Biochemist: A tyrosine on a helical face of our target, an LprI family lysozyme inhibitor from Reyranella sp., lies against the third helix of a 71-residue minibinder.

The target is: MINSKRTTSLRAALAAAISGLLATASLAADPPDKGCSQVQDYKEMVECHRLDAETTNAKVGEAYELLMKRLGASSAAEKLGQSQKAWLEYRSSYCAFMASANEGGSIVPTIHASCYARIARSRLHELEYQVDCKEGYLGCFRQR

The starting binder, our first template, is: SDEEIKARLEALLAEIEAANASGSGTDAEVYAEKMAEYKALRKEMRENPSFPNYDLKDLLDEVLYAIRPPQ

This is the structural model for those sequences.
Amino acid sequence: MINSKRTTSLRAALAAAISGLLATASLAADPPDKGCSQVQDYKEMVECHRLDAETTNAKVGEAYELLMKRLGASSAAEKLGQSQKAWLEYRSSYCAFMASANEGGSIVPTIHASCYARIARSRLHELEYQVDCKEGYLGCFRQR
Amino acid sequence: SDEEIKARLEALLAEIEAANASGSGTDAEVYAEKMAEYKALRKEMRENPSFPNYDLKDLLDEVLYAIRPPQ
Repeated sequence: MINSKRTTSLRAALAAAISGLLATASLAADPPDKGCSQVQDYKEMVECHRLDAETTNAKVGEAYELLMKRLGASSAAEKLGQSQKAWLEYRSSYCAFMASANEGGSIVPTIHASCYARIARSRLHELEYQVDCKEGYLGCFRQR
Repeated sequence: SDEEIKARLEALLAEIEAANASGSGTDAEVYAEKMAEYKALRKEMRENPSFPNYDLKDLLDEVLYAIRPPQ
């Protein structure tokens, strides 16, 4: 048990060091785009969220158009179109829910923008799986 | 104004949805016309002092995703 305790202590120390390194690495490994929430100047933070919402939602539109052209006049295209309509309704209602937490505050438009960008990133990942469909993938349509 | 832009978006959406129901929305000329009108309204919204207006953004995106690419 003493050798096991020493080994356990070394692993515990390594685990603590790893946890400390992970915490430090998390801080040091912040994404190159720190995100708009980390911008300290209020006006710059607001504009960052606005541009982020615009850019990410435009990318969703581009991916969707590419897929609709790939699918052509098909039942798959109709299903994708229905899913996109449902996604718009989700974005609208969920972001209104988030903004309602600060109802009446001057930050509300920025909460909306932040939410629109976050929801668009999630959707973009879904559509990118479709766009990048390769041979052997399931549940997607390859470029012909 | 926001009210004018909203009315134009609603009219465009209704026209697109009617074309989709009739099948005429797949014509390349109709597609180009709807996309041009959409882009003009998008530009007007960005230039409006009220920008961003997320209710108008939702309606603008509804228009975009209703337009069917030509086949």

Structural biologist: That is target Tyr116. The binder's third helix runs from there past target Arg91 and Leu88 to Tyr64, and its tail reaches target Ala73. All structures and binding outcomes here are computed, not measured. Each step mutates the template, meaning the best binder so far.

Biochemist: Pick the word for binding with P52W+D58F+R68T: stronger or weaker?

Structural biologist: Much weaker, by prediction. Binder Asp58 forms a salt bridge with target Arg91 and hydrogen bonds with target Ser92 and Tyr116. Phenylalanine can make none of these, and rests against target Ala53, Asn57 and Tyr116. The other mutations give up contacts with target Arg50 and Glu78, and the binder shifts, so the blame may be shared.

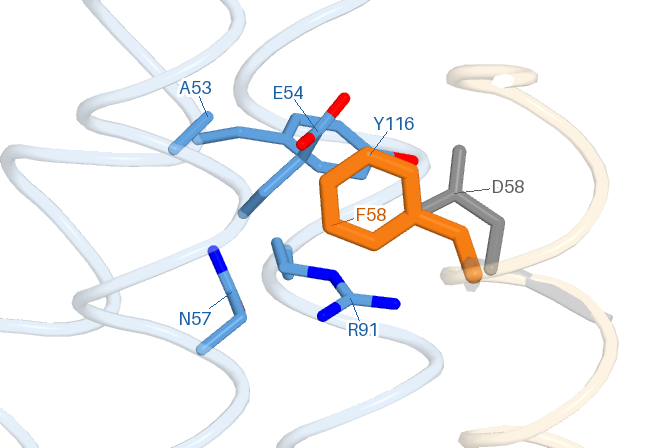
D58F near target Asn57, Arg91 and Tyr116, with the old side chain gray, the new one orange and target residues blue. These views use one predicted model apiece and draw its polar contacts as dashes; the text follows the consensus of the predictions, so the two can differ.

Biochemist: If R46M+E62P+Y65W were the only difference from the template, would binding stay the same?

Structural biologist: No, it is predicted to fall sharply, with no reliable placement of the binder. In the template, Arg46 pairs with target Glu54, while binder Glu62 and Tyr65 lie against target Leu88. Methionine lacks the charge for that pairing, and a mid-helix proline may distort the backbone.

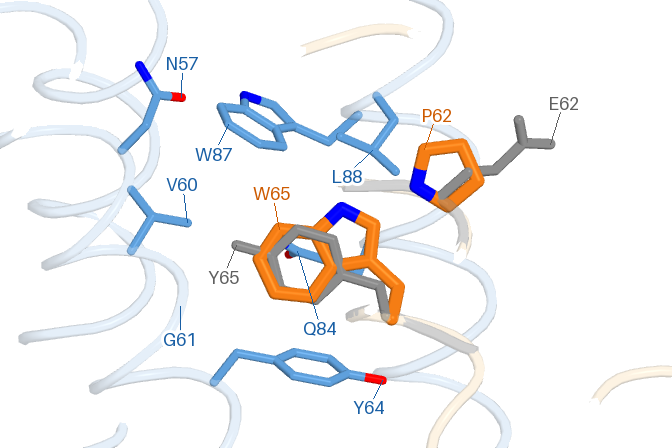
Y65W and E62P, overlaid on the template's pose, near target Tyr64, Gln84 and Leu88.

Biochemist: What would you expect from Y31K+Y54E?

Structural biologist: Expect far weaker binding. Binder Tyr31 hydrogen-bonds to target Glu65, and binder Tyr54 covers target His112, Ala113 and Tyr116. The variant has no trustworthy pose, but a carboxylate is probably a poor substitute for a ring on that patch.

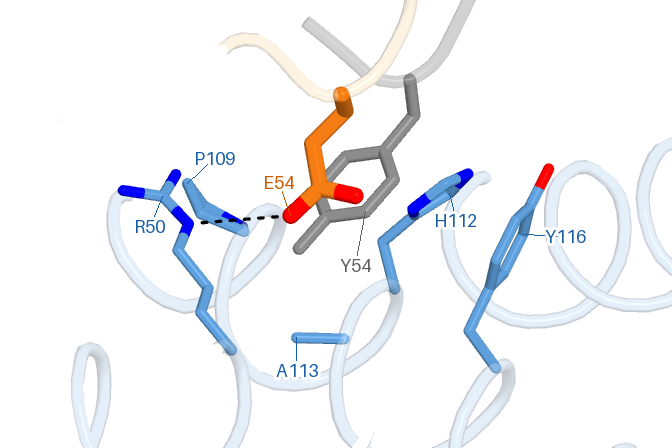
Y54E beside target His112, Ala113 and Tyr116.

Biochemist: My colleague thinks A28P+P49G+K57L binds more poorly than the template. Is that true?

Structural biologist: No, it is predicted to bind more strongly, and becomes the template. Binder Leu57 lies against target Tyr116 as the lysine does, and an uncharged, greasy side chain may suit that ring better. The other two positions make no lasting contact but could influence the binder's shape. Elsewhere, binder Met35 and Lys39 replace Tyr31 as partners of target Glu65, and binder Thr26 reaches target Ala73.

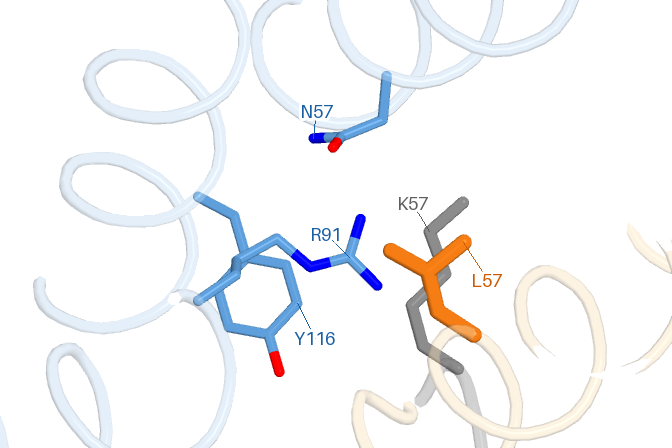
K57L near target Asn57, Arg91 and Tyr116.

Biochemist: Tell me whether F51Y+D61N+E62P raises binding.

Structural biologist: It doesn't; predicted binding plunges, and the pose becomes uncertain. Template Phe51 touches target Glu54, and template Asp61 pairs with target Arg91. Asparagine removes the charge for that pairing, and proline again interrupts the third helix, so either could contribute.

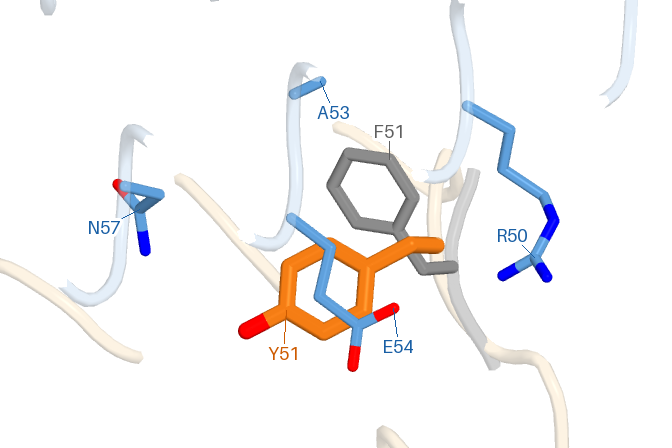
F51Y near target Arg50, Ala53 and Glu54.

Biochemist: Assume L57Y+D58W+P69H is introduced. Is binding predicted to drop?

Structural biologist: Yes, steeply, and no dependable complex emerges. Tryptophan cannot reproduce binder Asp58's polar network. The other mutations also put larger side chains where the template meets target Tyr116, Met68 and Gly72, so crowding is possible.

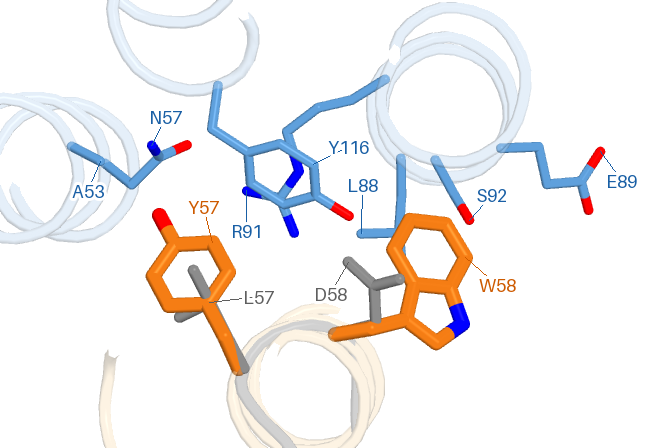
D58W and L57Y, overlaid on the template's pose, near target Arg91, Ser92 and Tyr116.

Biochemist: Stronger or weaker with D58S+P69Y?

Structural biologist: Far weaker in the prediction, with no settled pose to inspect. Serine is short and neutral, so it cannot keep the salt bridge to target Arg91. Tyrosine may also fit badly where the binder's compact Pro69 meets target Met68 and Gly72.

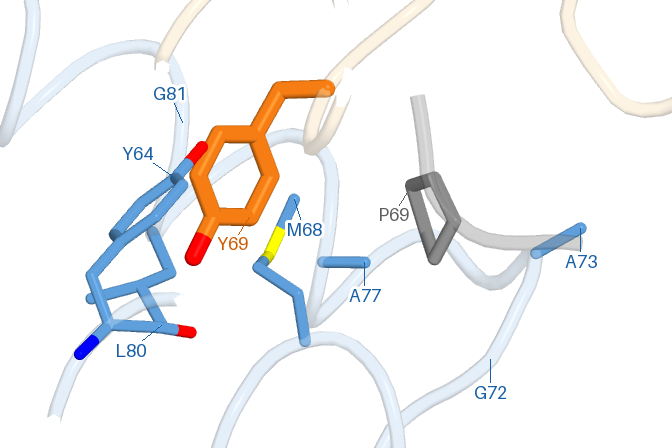
P69Y, overlaid on the template's pose, near target Met68, Gly72 and Ala73.

Biochemist: Would binding remain the same with Y31I+E62I?

Structural biologist: No, it is predicted to decrease. Binder Ile62 sits against target Leu88, which the glutamate only grazes. But binder Ile31 loses the tyrosine's contact with target Lys69, and binder Thr26 leaves target Ala73. Those losses may outweigh the new hydrophobic contact.

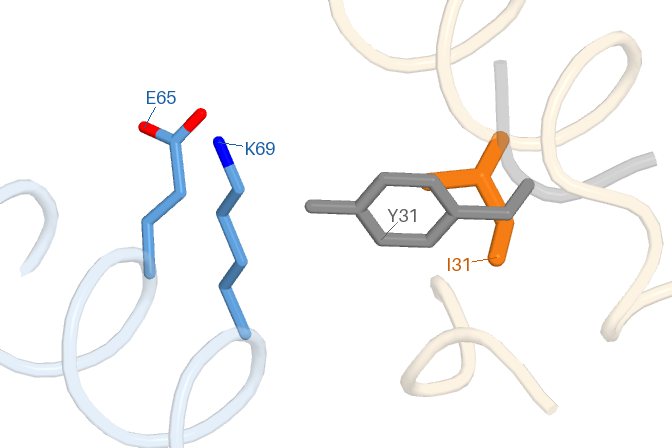
Y31I near target Glu65 and Lys69.

Biochemist: What should I expect if R8A+F51M is applied?

Structural biologist: Expect stronger binding, probably; this becomes the template. Binder Met51 rests on target Glu54, as the phenylalanine does, and position 8 stays off the interface. Farther along, binder Leu64 gains packing with target Tyr64, and binder Tyr65 with target Leu88. The helix may seat better, though the contacts don't reveal which mutation is responsible.

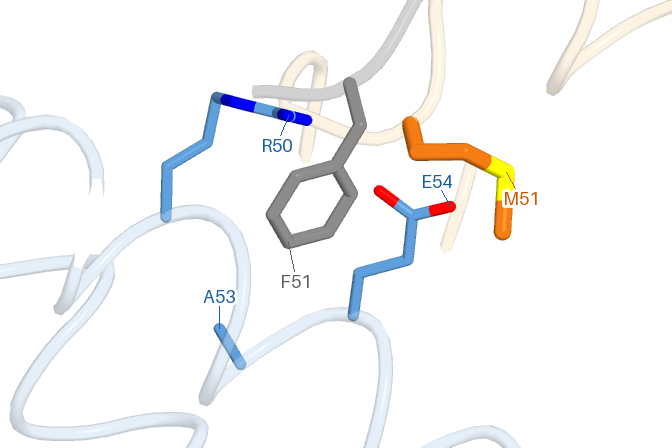
F51M beside target Arg50, Ala53 and Glu54.

Biochemist: Does K39E+P70M weaken binding, as my colleague supposes?

Structural biologist: Yes, the prediction agrees. Reversing binder Lys39's charge removes its salt bridge to target Glu65. Binder Pro70 has a backbone hydrogen bond with target Ala73, whereas methionine merely brushes that loop, perhaps because proline's rigidity helps position the tail.

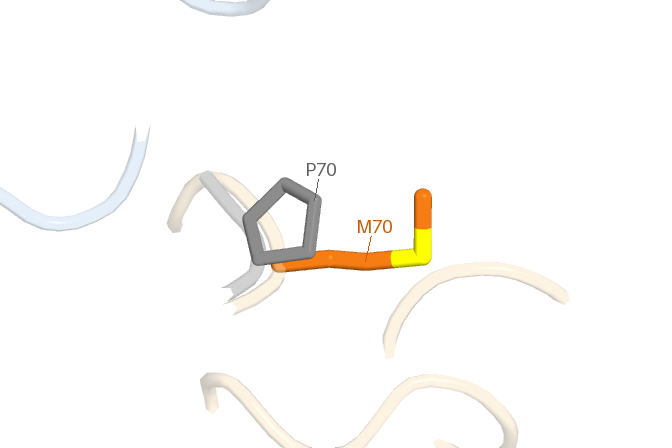
P70M, with no target residue close enough to be drawn.

Biochemist: Does Y54T+D61N+Q71R raise binding?

Structural biologist: It doesn't; it lowers modelled binding. The binder's smaller Thr54 keeps target His112 and Tyr116 but loses Ala113. Binder Asn61 trades the salt bridge with target Arg91 for a hydrogen bond to target Asn57. The pose moves too, and the tail, now ending in arginine, loosens from target Ala73.

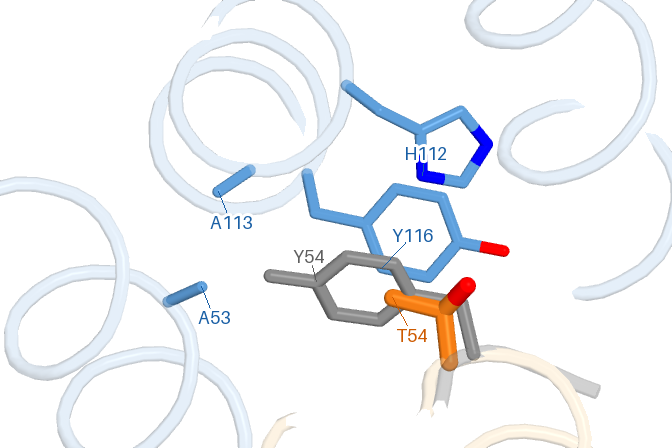
Y54T beside target His112, Ala113 and Tyr116.

Biochemist: Suppose the step is R46Q+Y54W+E62S. Is binding predicted to drop?

Structural biologist: Yes, it is predicted to drop. Binder Trp54 keeps the tyrosine's partners and adds target Ala53, while Ser62, like the glutamate, hardly reaches target Leu88. However, neutral binder Gln46 loses the salt bridge to target Glu54, and the binder repositions. The larger ring apparently does not compensate.

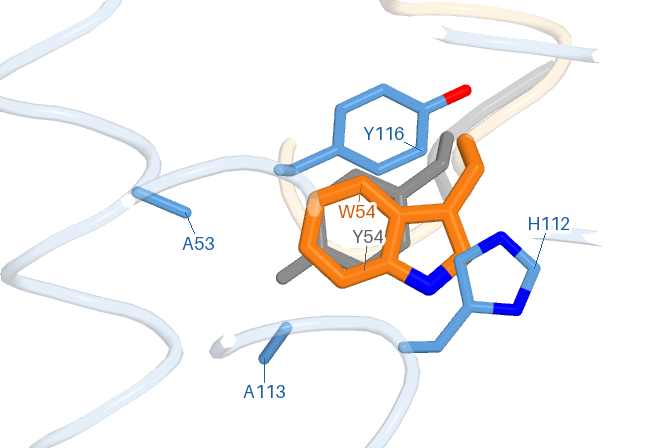
Y54W near target Ala53, His112 and Tyr116, with the template overlaid on the new pose.

Biochemist: Which word fits M35P+D61N+L64M, stronger or weaker?

Structural biologist: Weaker, by a wide predicted margin. Proline may disturb the second helix: binder positions 35 and 39 both lose target Glu65. Binder Asn61 again forfeits the bridge to target Arg91, and in the altered pose binder Met64 touches target Glu65 instead of Tyr64.

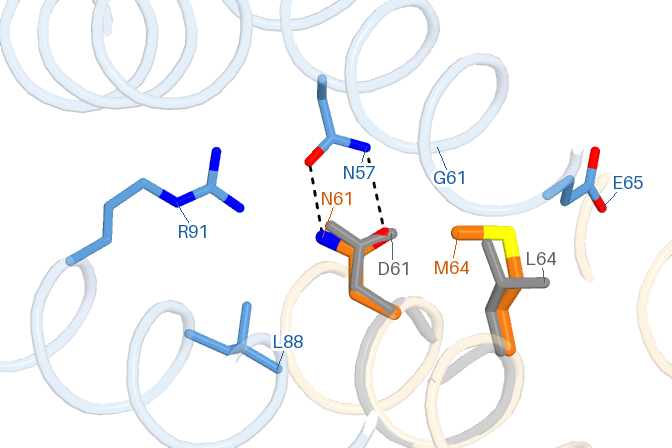
D61N and L64M near target Asn57, Glu65 and Arg91, with the template overlaid on the new pose.

Biochemist: With M35R+M51Y+L64I as the only difference, would binding be unchanged?

Structural biologist: No, computed binding falls a long way. Binder Arg35 gains a salt bridge to target Glu65, but the pose changes. Binder Tyr51 meets target Pro109 instead of Glu54, binder Ile64 loses the leucine's hold on target Gly61 and Tyr64, and binder Leu57 leaves target Tyr116. An added charge pair seems a poor trade for that packing.

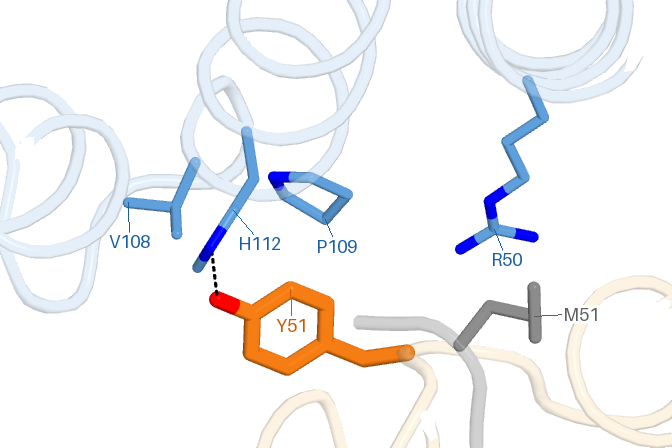
M51Y near target Arg50, Pro109 and His112, with the template overlaid on the new pose.

Biochemist: What do you expect of Y54I+Y65S+P69I?

Structural biologist: Expect much weaker binding. Both isoleucines keep their predecessors' partners. Binder Tyr65, though, nestles among target Tyr64, Gln84 and Leu88 and hydrogen-bonds to that glutamine, while serine scarcely reaches them. The vacancy is a plausible cause, alongside binder Arg46 switching from target Glu54 to target Glu62.

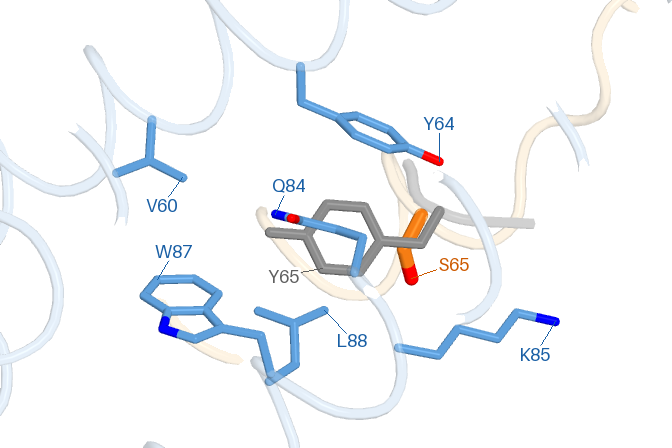
Y65S near target Tyr64, Gln84 and Leu88.

Biochemist: My colleague takes Y54D+P70Q for a poorer binder than the template. Your opinion?

Structural biologist: Yes, it is predicted to be far poorer. Binder Asp54 hydrogen-bonds to target His112 but no longer covers Ala113, and binder Gln70 lacks the backbone bond to target Ala73. With both ends of the interface altered, the binder moves, and its Asp58 loses target Ser92.

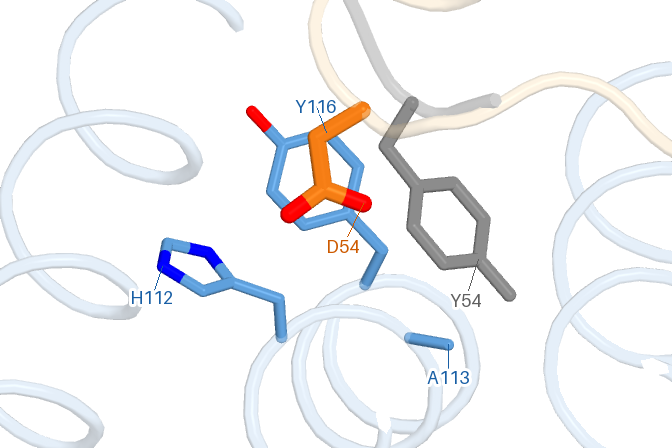
Y54D near target His112, Ala113 and Tyr116, with the template overlaid on the new pose.

Biochemist: Say whether K39R+Y54F raises binding.

Structural biologist: It doesn't; predicted binding declines. Binder Arg39 keeps the bridge to target Glu65 but brings its positive charge near target Lys69. Binder Phe54 retains the ring's contacts and adds target Ala53. Repulsion or the missing hydroxyl could matter; the contacts don't settle it.

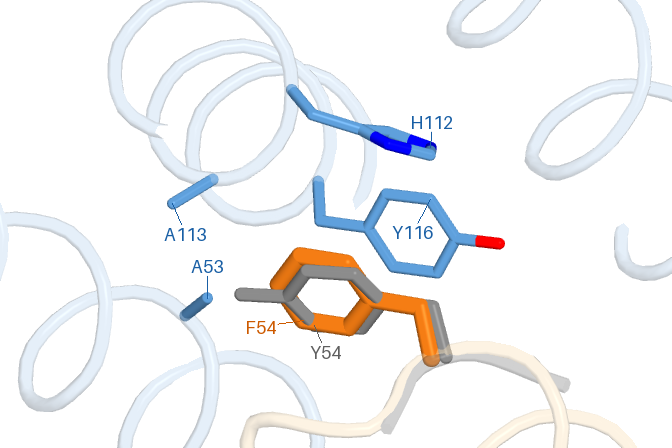
Y54F beside target Ala53, His112, Ala113 and Tyr116.

Biochemist: Assume Y54H+E62I+Y65K. Is a drop predicted?

Structural biologist: Yes, a large one, and the binder cannot be placed with confidence. Both tyrosines of its third helix are gone. Presumably histidine and lysine cover the patches around target Tyr116 and Tyr64 less well, though binder Ile62 may contribute.

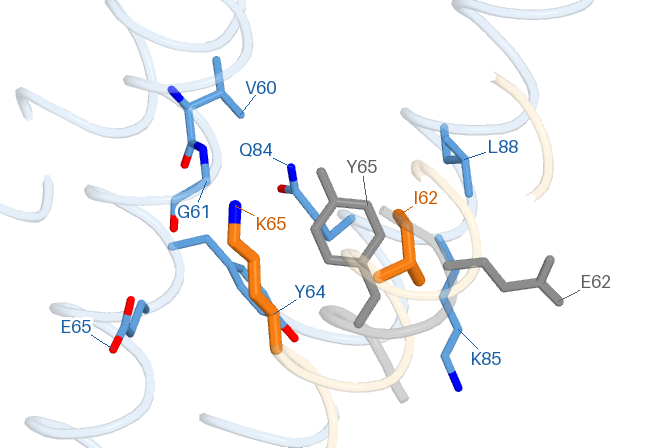
Y65K and E62I, overlaid on the template's pose, near target Tyr64, Lys85 and Leu88.

Biochemist: Choose for K39Y+D58E+L64F: stronger or weaker?

Structural biologist: Much weaker, as modelled. Binder Glu58 still bonds to target Arg91 and Tyr116, but the longer side chain loses the hydrogen bond to target Ser92. Binder Tyr39 gives up target Glu65, binder Phe64 loses target Tyr64, and the pose slides. Keeping the charge at position 58 does not rescue this combination.

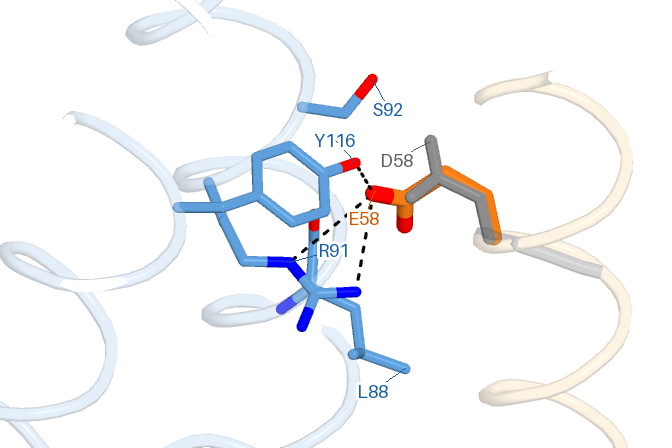
D58E near target Arg91, Ser92 and Tyr116, with the template overlaid on the new pose.

Biochemist: Which design comes out best overall?

Structural biologist: The one carrying A28P+P49G+K57L and R8A+F51M. Its predicted binding is far better than the starting binder's, and its interface is modelled with confidence.

Its sequence is: SDEEIKAALEALLAEIEAANASGSGTDPEVYAEKMAEYKALRKEMRENGSMPNYDLLDLLDEVLYAIRPPQ

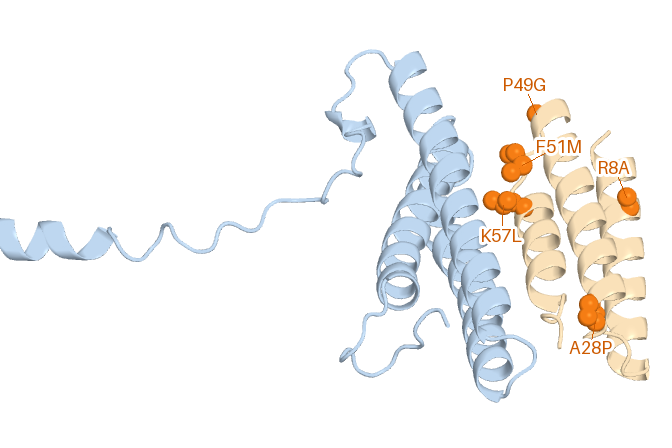
The final complex, with the target pale blue, the binder pale orange and side chains that differ from the start as orange spheres.

Biochemist: So what does this target want from a binder?

Structural biologist: Every step combines mutations, so individual roles are inferred. The predictions favor a helix with an acidic center and a tyrosine toward each end. Binder Asp58 and Asp61 pair with target Arg91, the former also bonding to target Ser92 and Tyr116. Binder Tyr54 covers target His112, Ala113 and Tyr116, while binder Tyr65 fits among target Tyr64, Gln84 and Leu88. Leucines at binder positions 57 and 64 lie against the two target tyrosines.

Around that core, they favor positive binder Arg46 and Lys39 opposite target Glu54 and Glu65, methionines at binder positions 35 and 51, and a tail whose Pro69 and Pro70 follow the target's Gly72 and Ala73 loop. They disfavor combinations that replace the central aspartates or flanking tyrosines, even conservatively, break the outer salt bridges, or put proline into the binder's helices at position 35 or 62.